User: The target is a cupin type-2 domain-containing protein from Bosea: MQVFDHNTQPLEKWRDGVMTLMRVSATVQSKQLCIFEQFCDPGLGAPMHLHAVEEVLEVFEGTAEIYLRNESMIVTANQSVLIPAGARHGFKNVGTGILRVRATLAAAIFEASYDDRNELSRRYVPEDA

The starting nanobody, numbered sequentially, is: QVQLVESGGGLVQAGGSLRLSCTASGRTFSILFSAWFRQAPGKEREFLATVLVSDGSTYYMDSVKGRFTISRDKGKNTVYLQMDSLKPEDTAVYYCTAYVQDPDLTKYWGQGTQVTVSS

Structure prediction before any mutation:
Amino acid sequence: MQVFDHNTQPLEKWRDGVMTLMRVSATVQSKQLCIFEQFCDPGLGAPMHLHAVEEVLEVFEGTAEIYLRNESMIVTANQSVLIPAGARHGFKNVGTGILRVRATLAAAIFEASYDDRNELSRRYVPEDA
Amino acid sequence: QVQLVESGGGLVQAGGSLRLSCTASGRTFSILFSAWFRQAPGKEREFLATVLVSDGSTYYMDSVKGRFTISRDKGKNTVYLQMDSLKPEDTAVYYCTAYVQDPDLTKYWGQGTQVTVSS
Repeated sequence: MQVFDHNTQPLEKWRDGVMTLMRVSATVQSKQLCIFEQFCDPGLGAPMHLHAVEEVLEVFEGTAEIYLRNESMIVTANQSVLIPAGARHGFKNVGTGILRVRATLAAAIFEASYDDRNELSRRYVPEDA
Repeated sequence: QVQLVESGGGLVQAGGSLRLSCTASGRTFSILFSAWFRQAPGKEREFLATVLVSDGSTYYMDSVKGRFTISRDKGKNTVYLQMDSLKPEDTAVYYCTAYVQDPDLTKYWGQGTQVTVSS
């Protein structure tokens, strides 16, 4: 039985004003799931992208505008969005405080195809697997 | 529990400077990041800046970028807001907040410190 103590995991900056806490991934020997939380300053979040796998994006605190394909919706605490594999999506904090979200991907690493090619497309890949 | 206490507020003339401090006390905890907000009378609370504790990286709203500097002292569990080139529009109650992992991630707010900028 593996127990992961998140108290020892630092927040990491994915982009300006977006801090990420990895919870579960291949770096802790997950085979099928990647789970992380993000804390986003007002106006910030994730630019448009897609994954080869399904994602659940859950809001814990604050107010997000979540984009899925050609639609968007305001999502608040204790609500989730199911994002199909291959669907373009993104989100931003449209509230006045910090937005806290959790993402769960049906893959052991984070891998995304961003519209913005300057974004880092793969994370939590173990060294030389 | 964790308690956050702001200090360093007061009355200052336009163009002046103030340094606000936010000190965390209580049982053992891990601060992940901290932020400053302000609230002027009759207005909604406004986010100003964040600092990520692990590496010291920061983010600022445009309204204060270049005039305000957020920083932290991990050893003293303290976050600072250096406010330069103050304007009457900066008059507000200033609040700090911290996100602490113990054992669940919990947000704490300070009680606020008044900053008044006279013309």

Reply: All structures and outcomes here are computed, with nothing measured in a lab.

User: How's binding affected by L to N at position 52?

Reply: Very negatively, the prediction says. The binder's L52, in CDR2, lies against the target's L11, E12, K13 and M19, while the mutant has no reliable modelled placement. Asparagine is similar in size but polar, so it probably suits this partly greasy patch poorly.

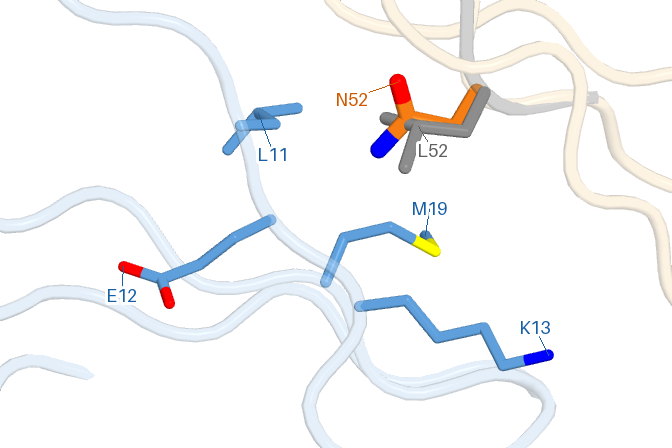
L to N at position 52, overlaid on the earlier pose near L11, E12, K13 and M19, with the old side chain gray, the new one orange and target residues blue. Each close-up shows one of several predicted models, with close polar atoms joined by dashes; the text goes by what most predictions agree on, which may be fewer bonds.

User: What consequence does F to V at position 33 have for binding?

Reply: Predicted binding becomes much weaker. F33, in CDR1, nestles among the target's hydrophobic L11, M19, F39 and I98. With valine, the complex is too uncertain to read. The smaller side chain likely cannot span that cluster.

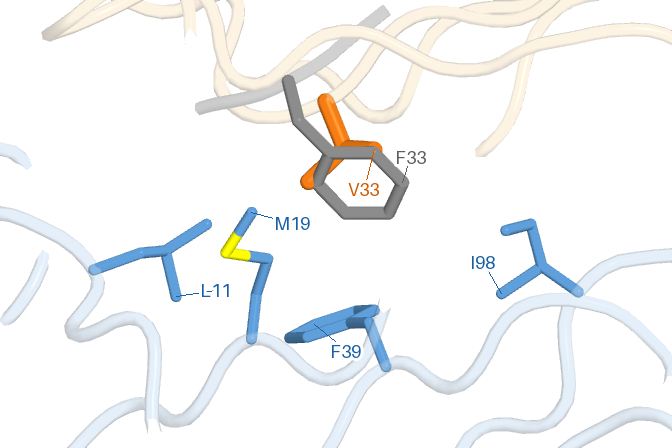
F to V at position 33, with the target's L11, M19, F39 and I98.

User: Could Q to R at position 101 cost the binder some of its grip?

Reply: No, the predicted grip tightens, and this becomes the best design so far. Q101, in CDR3, only rests against the target's N7. Arginine keeps that contact and adds hydrogen bonds to the target's backbone at H6, N7 and Q9. Its length and several donor groups plausibly let it reach carbonyls that glutamine misses.

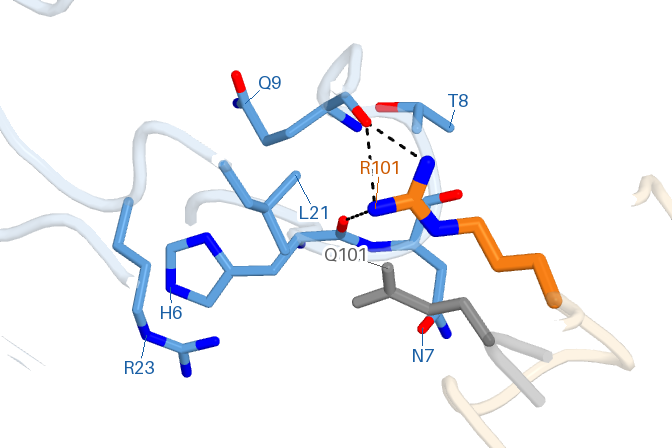
Q to R at position 101, with the target's H6, N7, T8, Q9, L21 and R23.

User: Tell me what T to K at position 50 does to affinity.

Reply: It sharply lowers predicted affinity. T50, in CDR2, touches and hydrogen-bonds to the target's D41. Lysine forms a salt bridge there and reaches the target's M19, but the binder's F33 loses the target's L11, and framework residues gain hydrogen bonds to the target's T96. The long side chain seems to shift the binder, at a cost the new bonds don't repay.

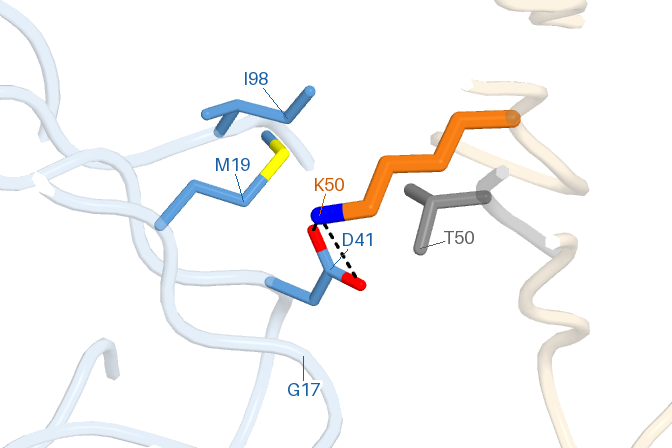
T to K at position 50, with the target's G17, M19, D41 and I98.

User: Does Y to S at position 59 make the binder stickier?

Reply: No, it is predicted to be far less sticky. Y59, in CDR2, covers the target's D16, G17, D41 and L44. Serine trades this for a hydrogen bond to D41, and the binder's T50 loses its own hold on that aspartate. Those losses may outweigh the few contacts gained elsewhere.

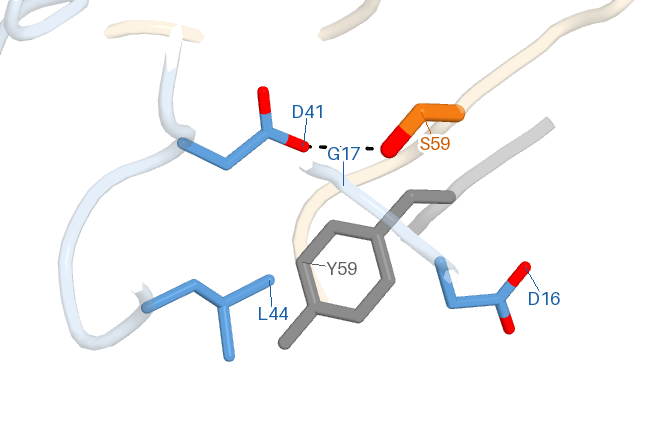
Y to S at position 59, with the target's D16, G17, D41 and L44.

User: How's binding affected by L to V at position 32, L to F at position 52 and R to S at position 101 together?

Reply: Predicted binding suffers badly, with no dependable docking. Beforehand, the binder's L32 and L52 both touch the target's L11, and R101 bonds to the target's backbone. Valine and serine shorten the reach and phenylalanine may crowd its patch, but the blame can't be divided.

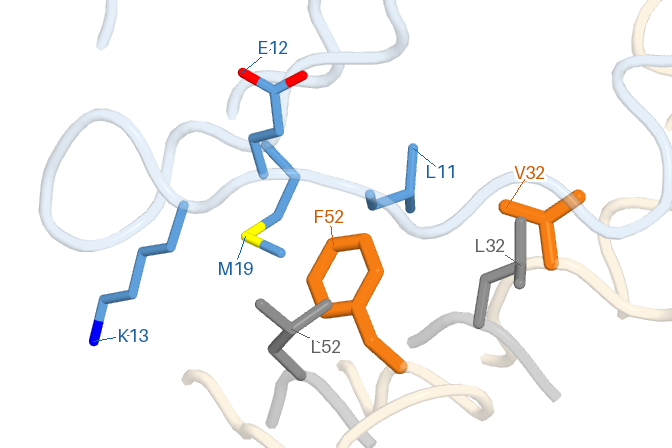
L to F at position 52 and L to V at position 32, with the target's L11, E12, K13 and M19.

User: What does Y to F at position 99 mean for binding?

Reply: Binding is expected to become much weaker. Y99, in CDR3, contacts the target's F39 and I98, whereas phenylalanine keeps only F39. The edit removes just a hydroxyl, which may position the ring or interact with the target's nearby E61, though the lost contact hardly explains so large a drop.

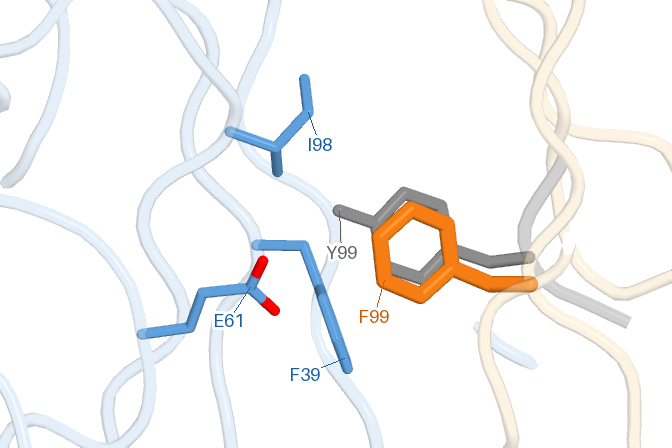
Y to F at position 99, with the target's F39, E61 and I98.

User: Could F to R at position 33, Y to F at position 99 and R to Y at position 101 loosen the grip?

Reply: Yes, the predicted grip loosens greatly, and no trustworthy complex emerges. The mutant puts a charge where F33 meets the target's L11, M19 and F39, removes the arginine that bonds to the target's backbone, and repeats an edit at 99 that hurts alone. Any of these could contribute.

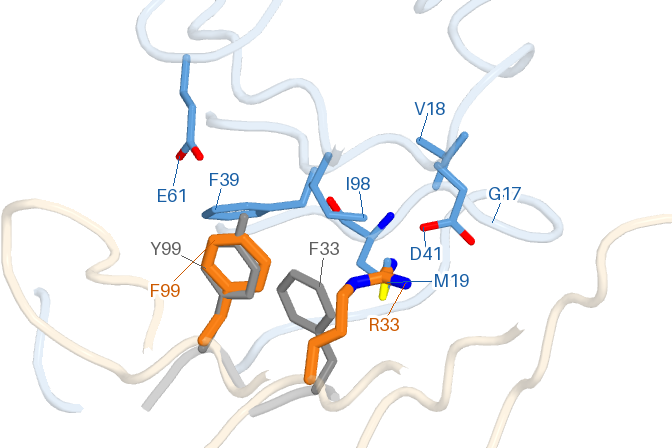
F to R at position 33 and Y to F at position 99, overlaid on the earlier pose near the target's G17, V18, M19, F39, D41, E61 and I98.

User: Tell me what V to W at position 53, Y to S at position 59 and L to V at position 105 do to affinity.

Reply: They raise predicted affinity, so all three carry forward in the best design so far. Position 53, in CDR2, has no lasting target contact before or after. S59 again swaps broad coverage for a hydrogen bond to the target's D41, but this time the binder's T50 keeps its bond, losing only its snug fit. In CDR3, V105 touches the target's F39 as leucine does, and adds a backbone hydrogen bond to the target's R100. Since S59 alone is harmful, context evidently matters, but neither companion edit can be credited separately.

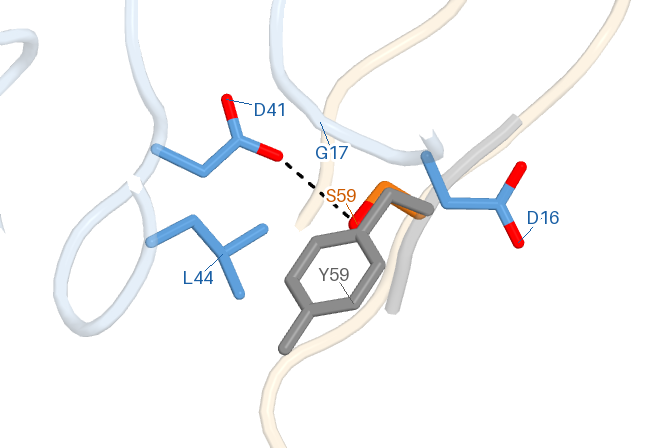
Y to S at position 59, with the target's D16, G17, D41 and L44.

User: Does F to Y at position 33 make the binder stickier?

Reply: No, far less sticky in the prediction. F33 sits against the target's L11, M19 and F39, while the tyrosine mutant finds no convincing position. The added hydroxyl probably lacks room or a polar partner among those greasy side chains.

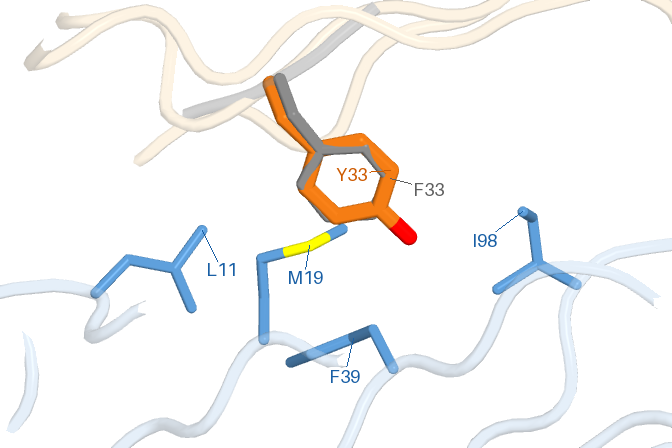
F to Y at position 33, with the target's L11, M19, F39 and I98.

User: How's binding affected by F to V at position 33 in the best design so far?

Reply: Very negatively again, as modelled. F33's contacts with the target's L11, M19 and F39 give way to an uncertain complex. With valine and tyrosine both faring badly, the site seems to need a ring that is entirely nonpolar.

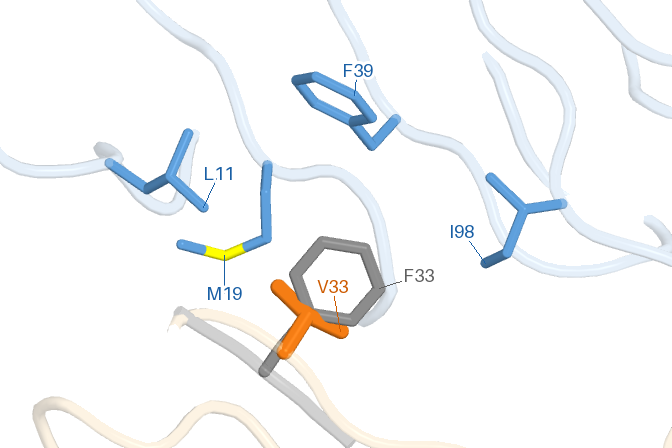
F to V at position 33, with the target's L11, M19, F39 and I98.

User: What consequence does L to M at position 52 have?

Reply: Predicted binding becomes stronger, making this the best design so far. Methionine touches the same target residues as leucine: L11, K13 and M19. Nearby, the binder's F33 regains the target's I98, and T50 settles back against the target's D41. A flexible side chain that, unlike asparagine, stays hydrophobic may let its neighbours seat better.

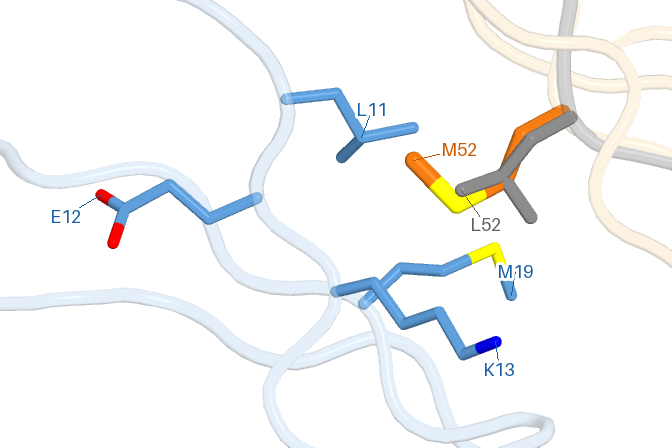
L to M at position 52, with the target's L11, E12, K13 and M19.

User: Could S to M at position 34, W to V at position 53 and S to Y at position 59 cost the binder some grip?

Reply: Yes, the modelled grip loosens a lot. Positions 34, in CDR1, and 53 have no stable target contact either way. Y59 exchanges serine's hydrogen bond for its old coverage of the target's D16, G17, D41 and L44, while the binder's P103 loses a backbone hydrogen bond to the target's N7. These contacts don't readily explain the drop; an indirect change in loop shape is possible.

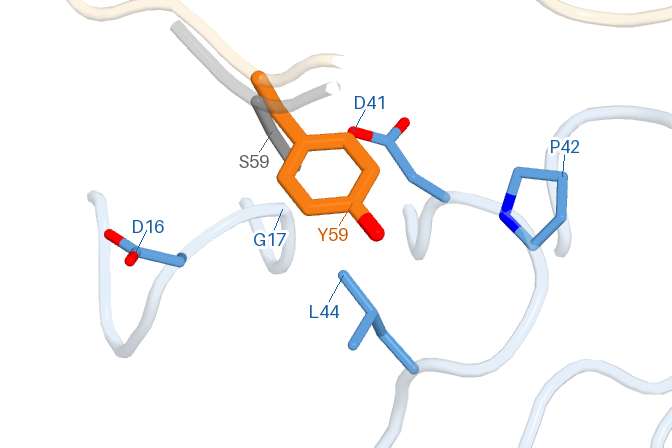
S to Y at position 59, with the target's D16, G17, D41, P42 and L44.

User: Tell me what M to L at position 52, V to G at position 105 and K to E at position 107 do to affinity.

Reply: They lower predicted affinity steeply. L52 misses the target's K13, and G105 gives up the target's F39, only grazing its E61 and R100. At 107, in CDR3, a salt bridge with the target's E61 becomes a meeting of like charges. The binder's Y99 also loses a hydrogen bond to E61, and T50 lets go of the target's D41. Repulsion is a plausible cause, but this mutant doesn't isolate it.

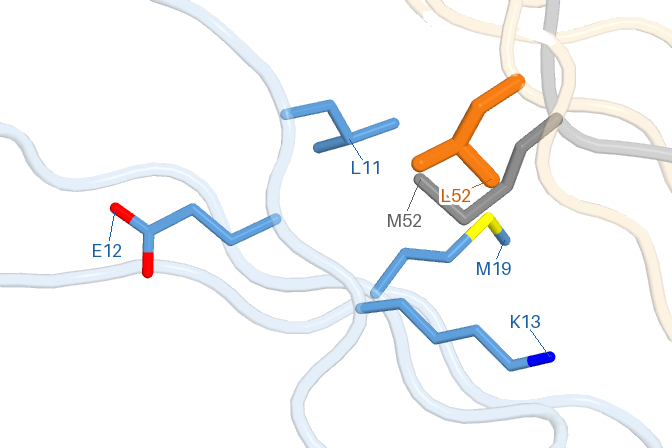
M to L at position 52, with the target's L11, E12, K13 and M19.

User: Do F to I at position 33, T to S at position 50 and R to D at position 101 make the binder stickier?

Reply: No, they are predicted to make it much less sticky, with no credible bound arrangement. Isoleucine removes the ring from the target's hydrophobic cluster, serine drops a methyl beside the target's D41, and aspartate cannot donate arginine's hydrogen bonds to the target's backbone. Their separate effects are unknown.

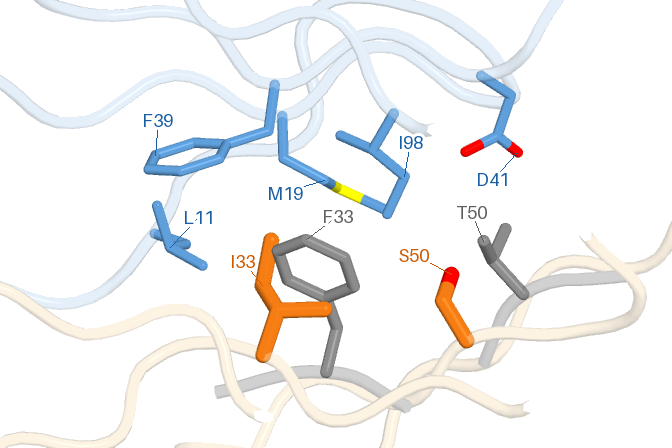
F to I at position 33 and T to S at position 50, with the target's L11, M19, F39, D41 and I98.

User: Which design comes out best, and what does this target want?

Reply: The best carries M52, W53, S59, R101 and V105, and is predicted to bind far better than the start, with a confidently modelled interface: QVQLVESGGGLVQAGGSLRLSCTASGRTFSILFSAWFRQAPGKEREFLATVMWSDGSTSYMDSVKGRFTISRDKGKNTVYLQMDSLKPEDTAVYYCTAYVRDPDVTKYWGQGTQVTVSS

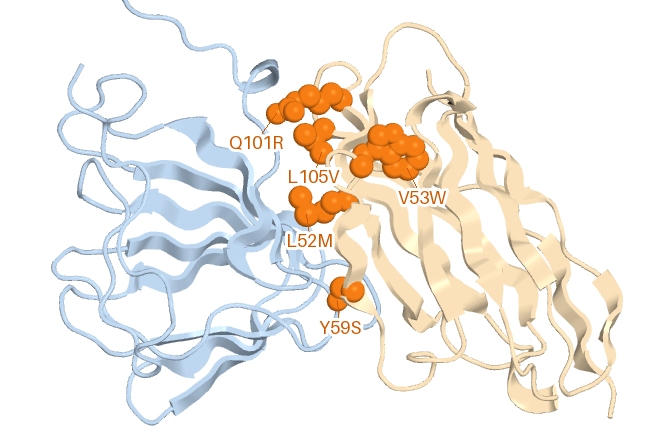
The final complex, with the target pale blue, the binder pale orange and side chains that differ from the start as orange spheres.

The predictions favor hydrophobic cover for the target's L11, M19, F39 and I98: phenylalanine at binder position 33, methionine at 52 and tyrosine at 99, supported by L32, V105 and the framework's F37 and F47. Around this, they favor a small hydrogen-bonding threonine at 50 for the target's D41, arginine at 101 for the target's backbone at H6, N7 and Q9, and probably a positive charge at 107 for the target's E61. Serine at 59 is favored only alongside W53 and V105.

They disfavor shrinking F33 or giving it a hydroxyl, removing Y99's hydroxyl, polar asparagine at 52, long lysine at 50 and, less certainly, a negative charge facing the target's E61.